Researcher: The site on the host attachment protein from a Gammaproteobacteria bacterium mixes hydrophobic side chains with charges and exposed backbone. How can a minibinder cover the greasy parts while satisfying the polar groups beside them?

The target sequence is: MDNKWVLVANASEAYLYETERLGKEMHLIKTFSHPESRAKGAELVSDRPGRTKADSGYGMATRGDPDEAKALEADRFARELADVLNKGRTNNAYRYLALAAAPHFQGLLKSHLNEHTLEKVTHIISKDFTTCDLRELPKRLKENAQEFALN

The starting binder is: SPEEEGEKLMQELFELFRNAEDVAEFKAGADAIAEKFGTEDAYLYSRNFLRMFKIKMRKRAAQ

The two are predicted to dock like this:
Amino acid sequence: MDNKWVLVANASEAYLYETERLGKEMHLIKTFSHPESRAKGAELVSDRPGRTKADSGYGMATRGDPDEAKALEADRFARELADVLNKGRTNNAYRYLALAAAPHFQGLLKSHLNEHTLEKVTHIISKDFTTCDLRELPKRLKENAQEFALN
Amino acid sequence: SPEEEGEKLMQELFELFRNAEDVAEFKAGADAIAEKFGTEDAYLYSRNFLRMFKIKMRKRAAQ
Repeated sequence: MDNKWVLVANASEAYLYETERLGKEMHLIKTFSHPESRAKGAELVSDRPGRTKADSGYGMATRGDPDEAKALEADRFARELADVLNKGRTNNAYRYLALAAAPHFQGLLKSHLNEHTLEKVTHIISKDFTTCDLRELPKRLKENAQEFALN
Repeated sequence: SPEEEGEKLMQELFELFRNAEDVAEFKAGADAIAEKFGTEDAYLYSRNFLRMFKIKMRKRAAQ
């Protein structure tokens, strides 16, 4: 059985699908939500007066820094998603993997994937398709995929 | 825009990924691309692509 997992994600939500291959019918396996990425980002931008330079500091443990807090939440979500993909690989739940996310979150996600999981990535879509209509999604993913020839 | 710059960065790295002949060439090109863009994200993307390029070369050598 040559099943593929397709993860469609951004920093606050993600959808995991199973399919025979890109462009074919996809079946939703799991949904994920991390509203902390939106709430903290929106809250920091919309209602937080400019942070003082002293509060932001450039040290590693600056928890009051709005930009660091937003980045930490996005990284937490990327790690959660990567853990699912890594465990799925260990359990042989899929043979091939496609990743669809905007470039920044794509980078966070891949940084948490282990080598065995990375070896299964066949397609990269560098766009956020989380709001794409499911009827159109297979076609959109195939049209925007870059084939990642690891073999 | 940050989104457009990120897409351009990824496009350059992907072109390098397709065209580089060995790990040394890829690393040199990826370092140059990261320096050109100069952001933390550029270095993150370059390191991620280097990991994937090393996997590609390992698999090719095993064939």

Modeller: It approaches with helices 1 and 3. All structures and binding changes here are computed from predicted interfaces, not measured. The binder has 63 residues, so numbers above 100 belong to the target. Each variant is compared with the parent sequence, the best design so far.

Researcher: Binder R51, in helix 3, hydrogen-bonds to the backbone of target K110 and L113. Should we expect R51I to improve the binder?

Modeller: No, expect a decline. No reliable binding pose emerges. Isoleucine's side chain cannot donate those hydrogen bonds, which probably explains the loss.

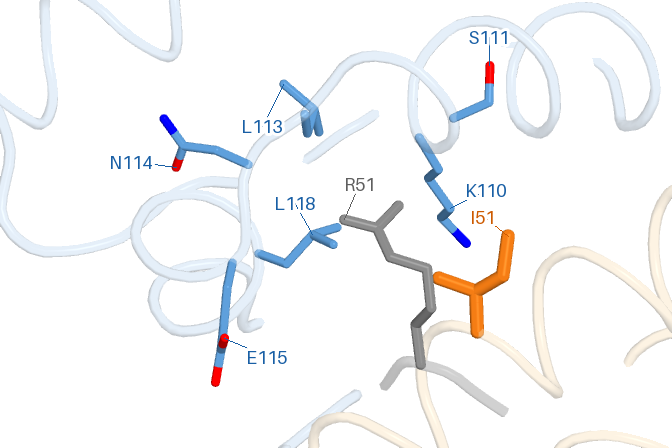
R51I near target K110, L113 and E115, with the old side chain gray, the new one orange and target residues blue. Throughout, dashed lines are the polar contacts of just the one model drawn; the discussion ignores those that don't recur across predictions.

Researcher: K56, in helix 3, only grazes target A149 and L150. Would K56R be predicted to bind less well than the parent sequence?

Modeller: No, about as well. Arginine rests against L150, while binder N48 loses its backbone hydrogen bond to G107. The changes may offset each other, or both may be minor.

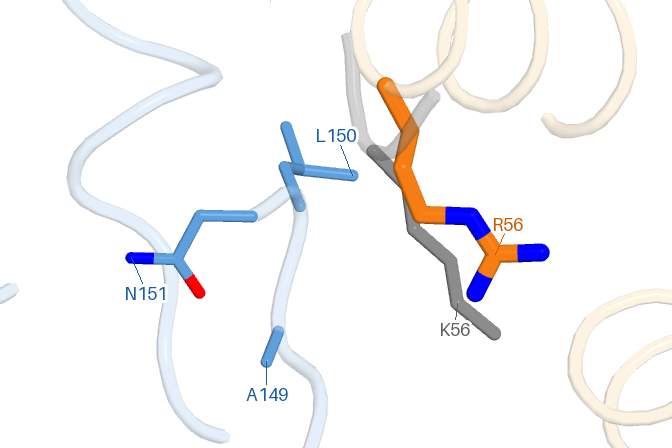
K56R beside target A149, L150 and N151.

Researcher: Does K56F, replacing that same lightly engaged lysine, lose or gain predicted affinity?

Modeller: Neither. Phenylalanine also meets L150, and the N48 bond again disappears. This position seems tolerant of both charged and aromatic side chains. K56 stays.

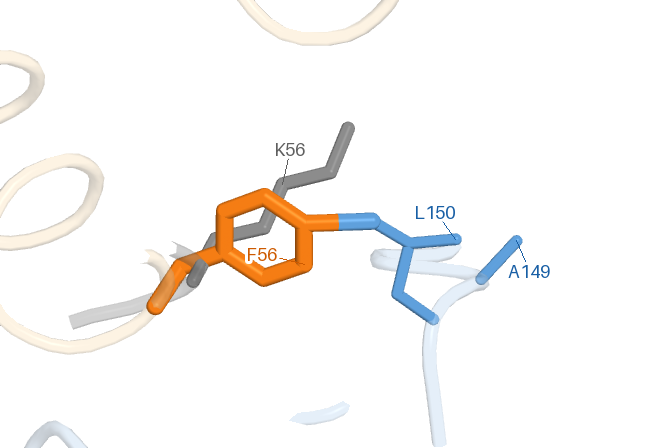
K56F beside target A149 and L150.

Researcher: In helix 1, F14 lies against target Q146 and F148, and R18 brushes Q146. Should we expect improvement from F14Y+R18K?

Modeller: Yes, a large improvement is expected, and this becomes the parent sequence. Y14 keeps the ring's contacts, adds E147 and hydrogen-bonds to its backbone, while K18 has no lasting target contact. Binder E7 gains packing against P103, and Q11 a hydrogen bond to Q146. Tyrosine's hydroxyl is a plausible cause, but the mutations' effects are not separated here.

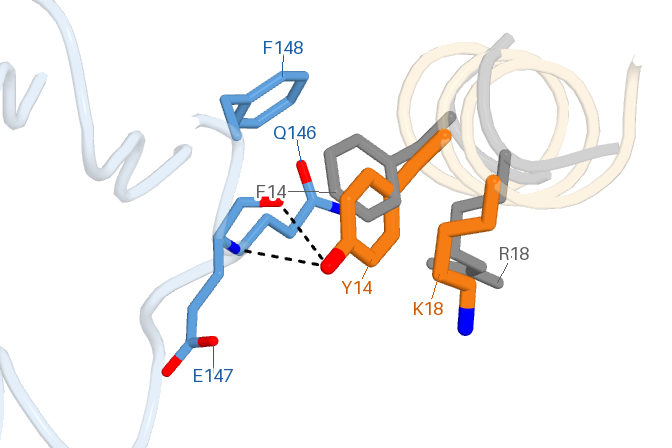
F14Y+R18K with target Q146, E147 and F148.

Researcher: Q11 now bonds to Q146, and K18 has no steady partner. Would Q11N+K18R be expected to bind less well?

Modeller: No, about as well, so neither mutation is kept. The shorter amide still reaches Q146, and R18 remains unengaged. That arginine returns without apparent cost hints that Y14 drove the earlier gain.

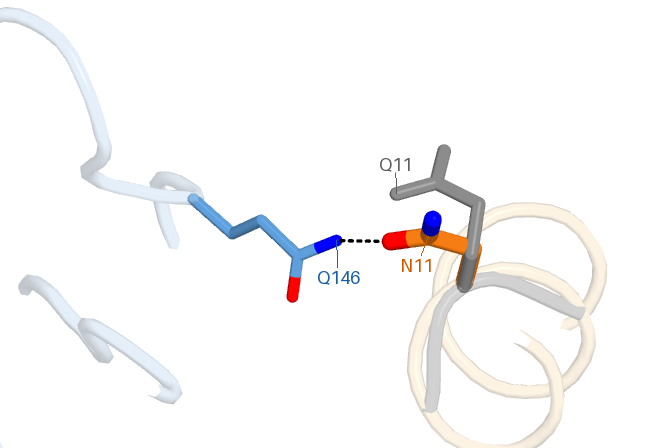
Q11N next to target Q146.

Researcher: In helix 3, N48 bonds to the G107 backbone and touches K110. R51 has its backbone bonds, a salt bridge to E115 and contact with L118. Does N48L+R51L lose or gain affinity?

Modeller: It loses a great deal of predicted affinity, and the binder cannot be placed with confidence. Leucines can supply none of those polar interactions, a likely cause, though each mutation's share is unknown.

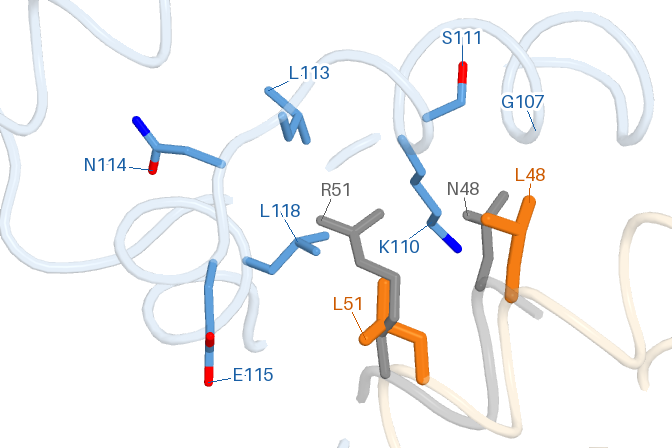
N48L+R51L with target G107, K110, L113 and E115.

Researcher: M52, in helix 3, nestles against target V121, I124 and F148. If we introduced M52F, should we expect improvement?

Modeller: No, expect a steep decline. Phenylalanine touches K110, L118, V121 and F148 but not I124, and binder E7 leaves P103. The contacts alone don't explain so large a drop; perhaps a rigid ring fits poorly where flexible methionine adapts.

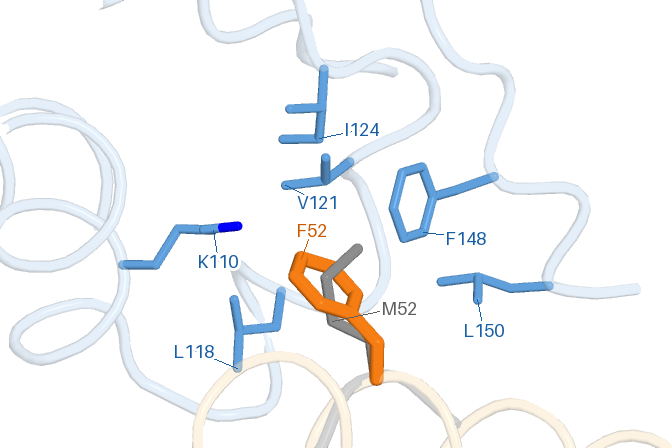
M52F among target K110, L118, V121, I124 and F148.

Researcher: R51T+M52V changes both the arginine that grips the target backbone and the methionine in that hydrophobic patch. Would its modelled binding be weaker?

Modeller: Yes, far weaker, with no dependable pose. Both replacements are probably too short to reach the old partners, and their beta-branched shapes tend to suit helices poorly.

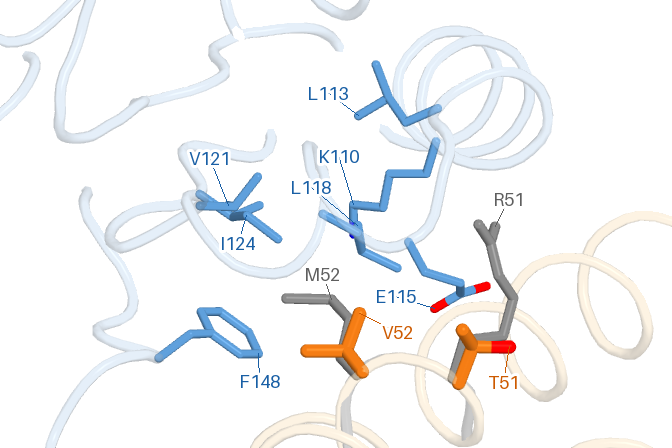
R51T+M52V laid onto the parent sequence's pose, near target K110, L113, E115, V121, I124 and F148.

Researcher: K59, further along helix 3, touches target E119 and bonds to its backbone. With M52 in the hydrophobic patch also replaced, does M52F+K59R lose or gain affinity?

Modeller: It is predicted to lose heavily, and no trustworthy pose results. M52F alone is already very costly, so K59R need not be responsible, but it offers no rescue.

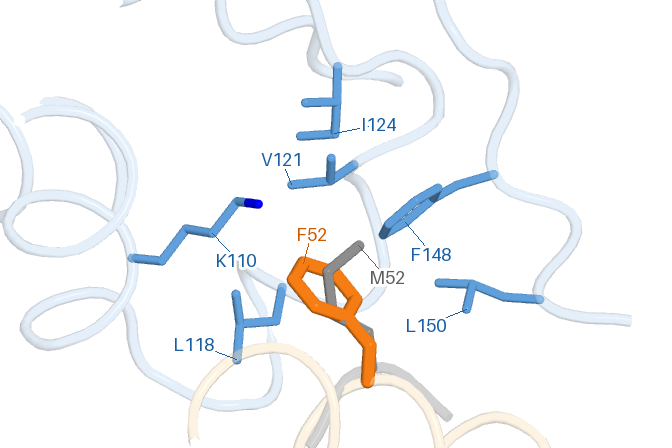
M52F with target L118, V121, I124 and F148.

Researcher: E7, in helix 1, contacts target P103 and forms a salt bridge with K127. Should we expect E7D to help?

Modeller: No, expect a large decline. Aspartate loses both interactions and merely skims S126. The charge is unchanged, so glutamate's extra methylene probably provides necessary reach.

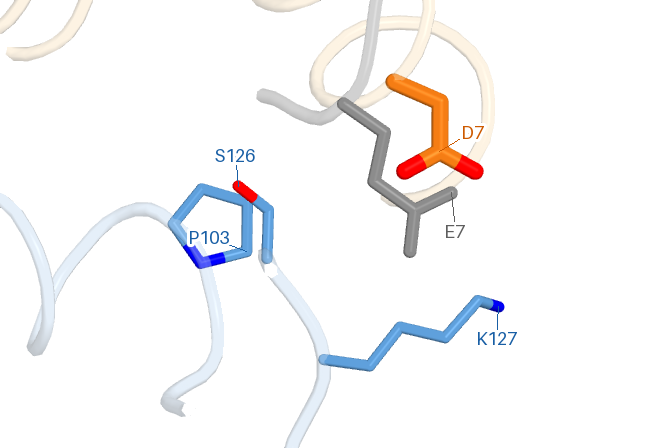
E7D near target P103, S126 and K127.

Researcher: Y45, in helix 3, covers target P103, H104 and G107, bonding to the backbone of the first two. Would Y45N be predicted to bind less well?

Modeller: No, it is predicted to bind better, and it is carried forward. N45 retains only the P103 backbone bond. Binder L44 gains contact with L108, K59 trades its E119 backbone bond for a salt bridge, and E7 loses its P103 packing. A smaller polar residue may let the helices settle together more comfortably.

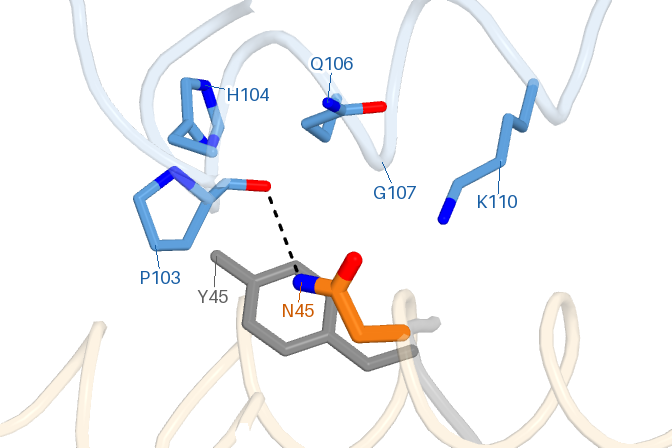
Y45N against target P103, H104 and G107.

Researcher: D22 sits in a binder loop without a steady target partner. Does D22S lose or gain predicted affinity?

Modeller: Neither, and D22 stays. Serine makes no lasting contact either, presumably because the loop is too far from the target.

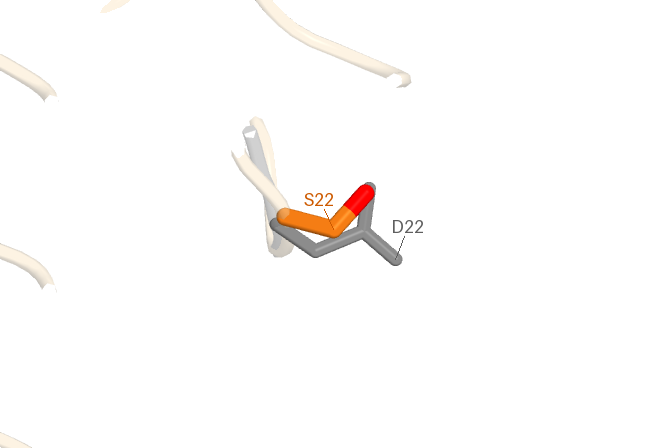
D22S, with no target residue close enough to be drawn.

Researcher: D41, in helix 3, touches and hydrogen-bonds to target H104. Should we expect improvement with D41H?

Modeller: No, expect no meaningful change, so D41 remains. Histidine leans on H104 without the hydrogen bond. Either that bond is worth little or the ring's packing compensates.

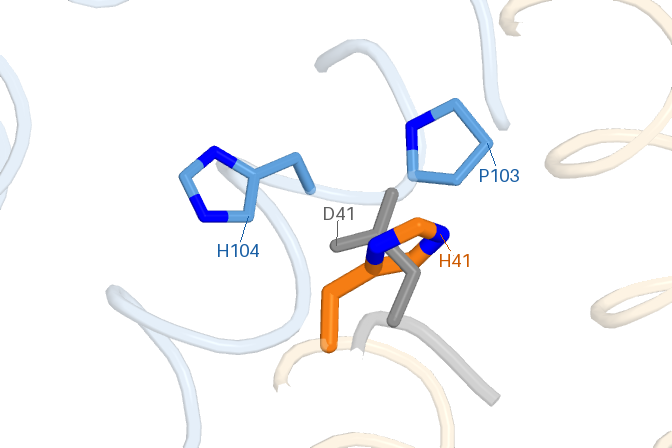
D41H beside target P103 and H104.

Researcher: Back in helix 1, Q11 hydrogen-bonds to target Q146. Would Q11E be expected to bind less well?

Modeller: No, about as well. Glutamate hardly contacts Q146, suggesting that this bond is dispensable. The parent sequence is unchanged.

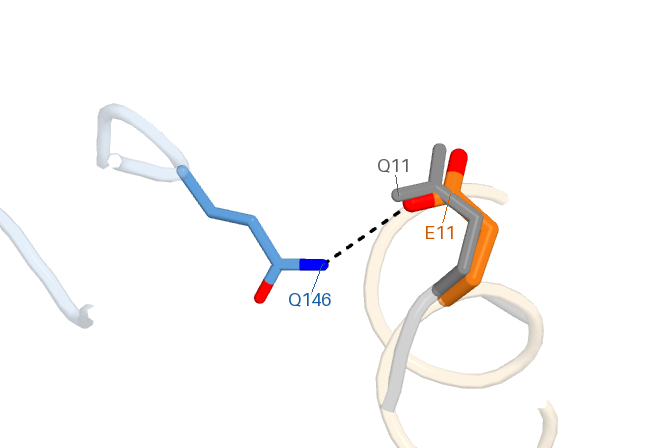
Q11E next to target Q146.

Researcher: M52 contacts V121, I124 and F148, while K59 lies against L150 and forms a salt bridge with E119. Does M52A+K59R lose or gain affinity?

Modeller: Predicted affinity falls sharply. A52 scarcely reaches F148 and L150, while R59 keeps the salt bridge and bonds to N151. Binder I55 shifts from L118 to E115 and L150, K56 meets L150, and R51 loses E115 and L118. Leaving the hydrophobic patch unfilled is the likely cost, although neither mutation is isolated.

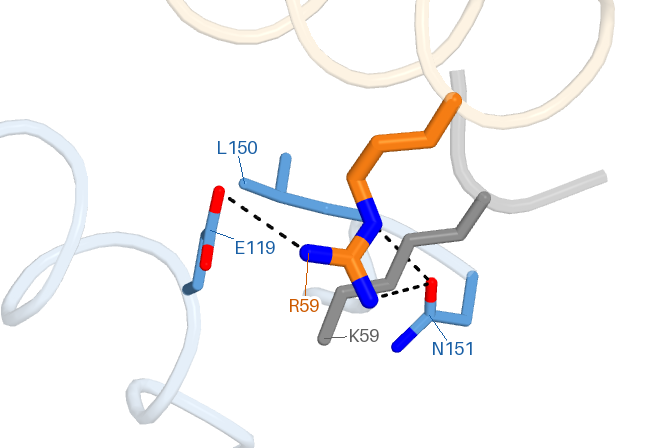
K59R with target E119, L150 and N151.

Researcher: N48 bonds to the backbone of target G107 and rests on K110. If we introduced N48Q, should we expect the binder to improve?

Modeller: Yes, improvement is expected, and the mutation is kept. Glutamine gives up the hydrogen bond but lies across G107, K110 and S111. Binder M52 gains contact with K110, and K59 loses its salt bridge. Broader packing by the longer amide seems to outweigh those losses.

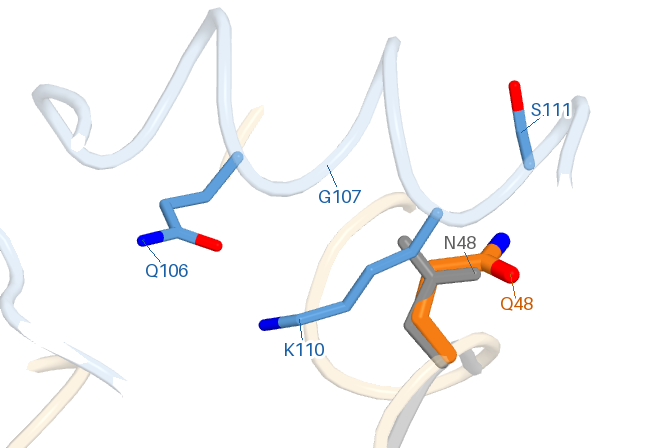
N48Q against target G107, K110 and S111.

Researcher: Which design comes out best overall?

Modeller: The one carrying F14Y+R18K+Y45N+N48Q. It has a confidently modelled interface and is predicted to bind far better than the start.

Its sequence is: SPEEEGEKLMQELYELFKNAEDVAEFKAGADAIAEKFGTEDAYLNSRQFLRMFKIKMRKRAAQ

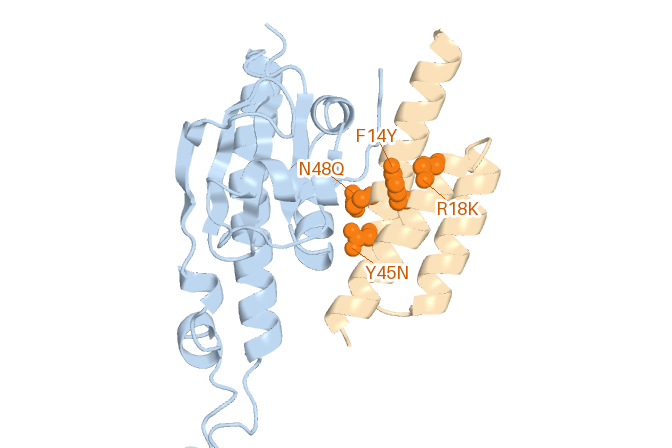
The final complex, with the target pale blue, the binder pale orange and side chains that differ from the start as orange spheres.

Researcher: What does this target want from a binder?

Modeller: The predictions favor well-fitted hydrophobic packing bordered by polar side chains of suitable length. On helix 3, that means flexible methionine at 52 against L118, I124 and F148, and arginine at 51 to reach E115 and the K110 and L113 backbone. They prefer a small amide at 45 for the P103 backbone and a longer one at 48 to span G107, K110 and S111. On helix 1, they favor glutamate at 7 for K127 and, probably, tyrosine at 14 to cover F148 while bonding to the E147 backbone.

Binder positions 11, 18, 22, 41 and 56 appear to tolerate the substitutions tried. The predictions argue against shortening E7, replacing R51 with an aliphatic side chain or putting phenylalanine at 52. Paired mutations also suggest avoiding small residues at 52.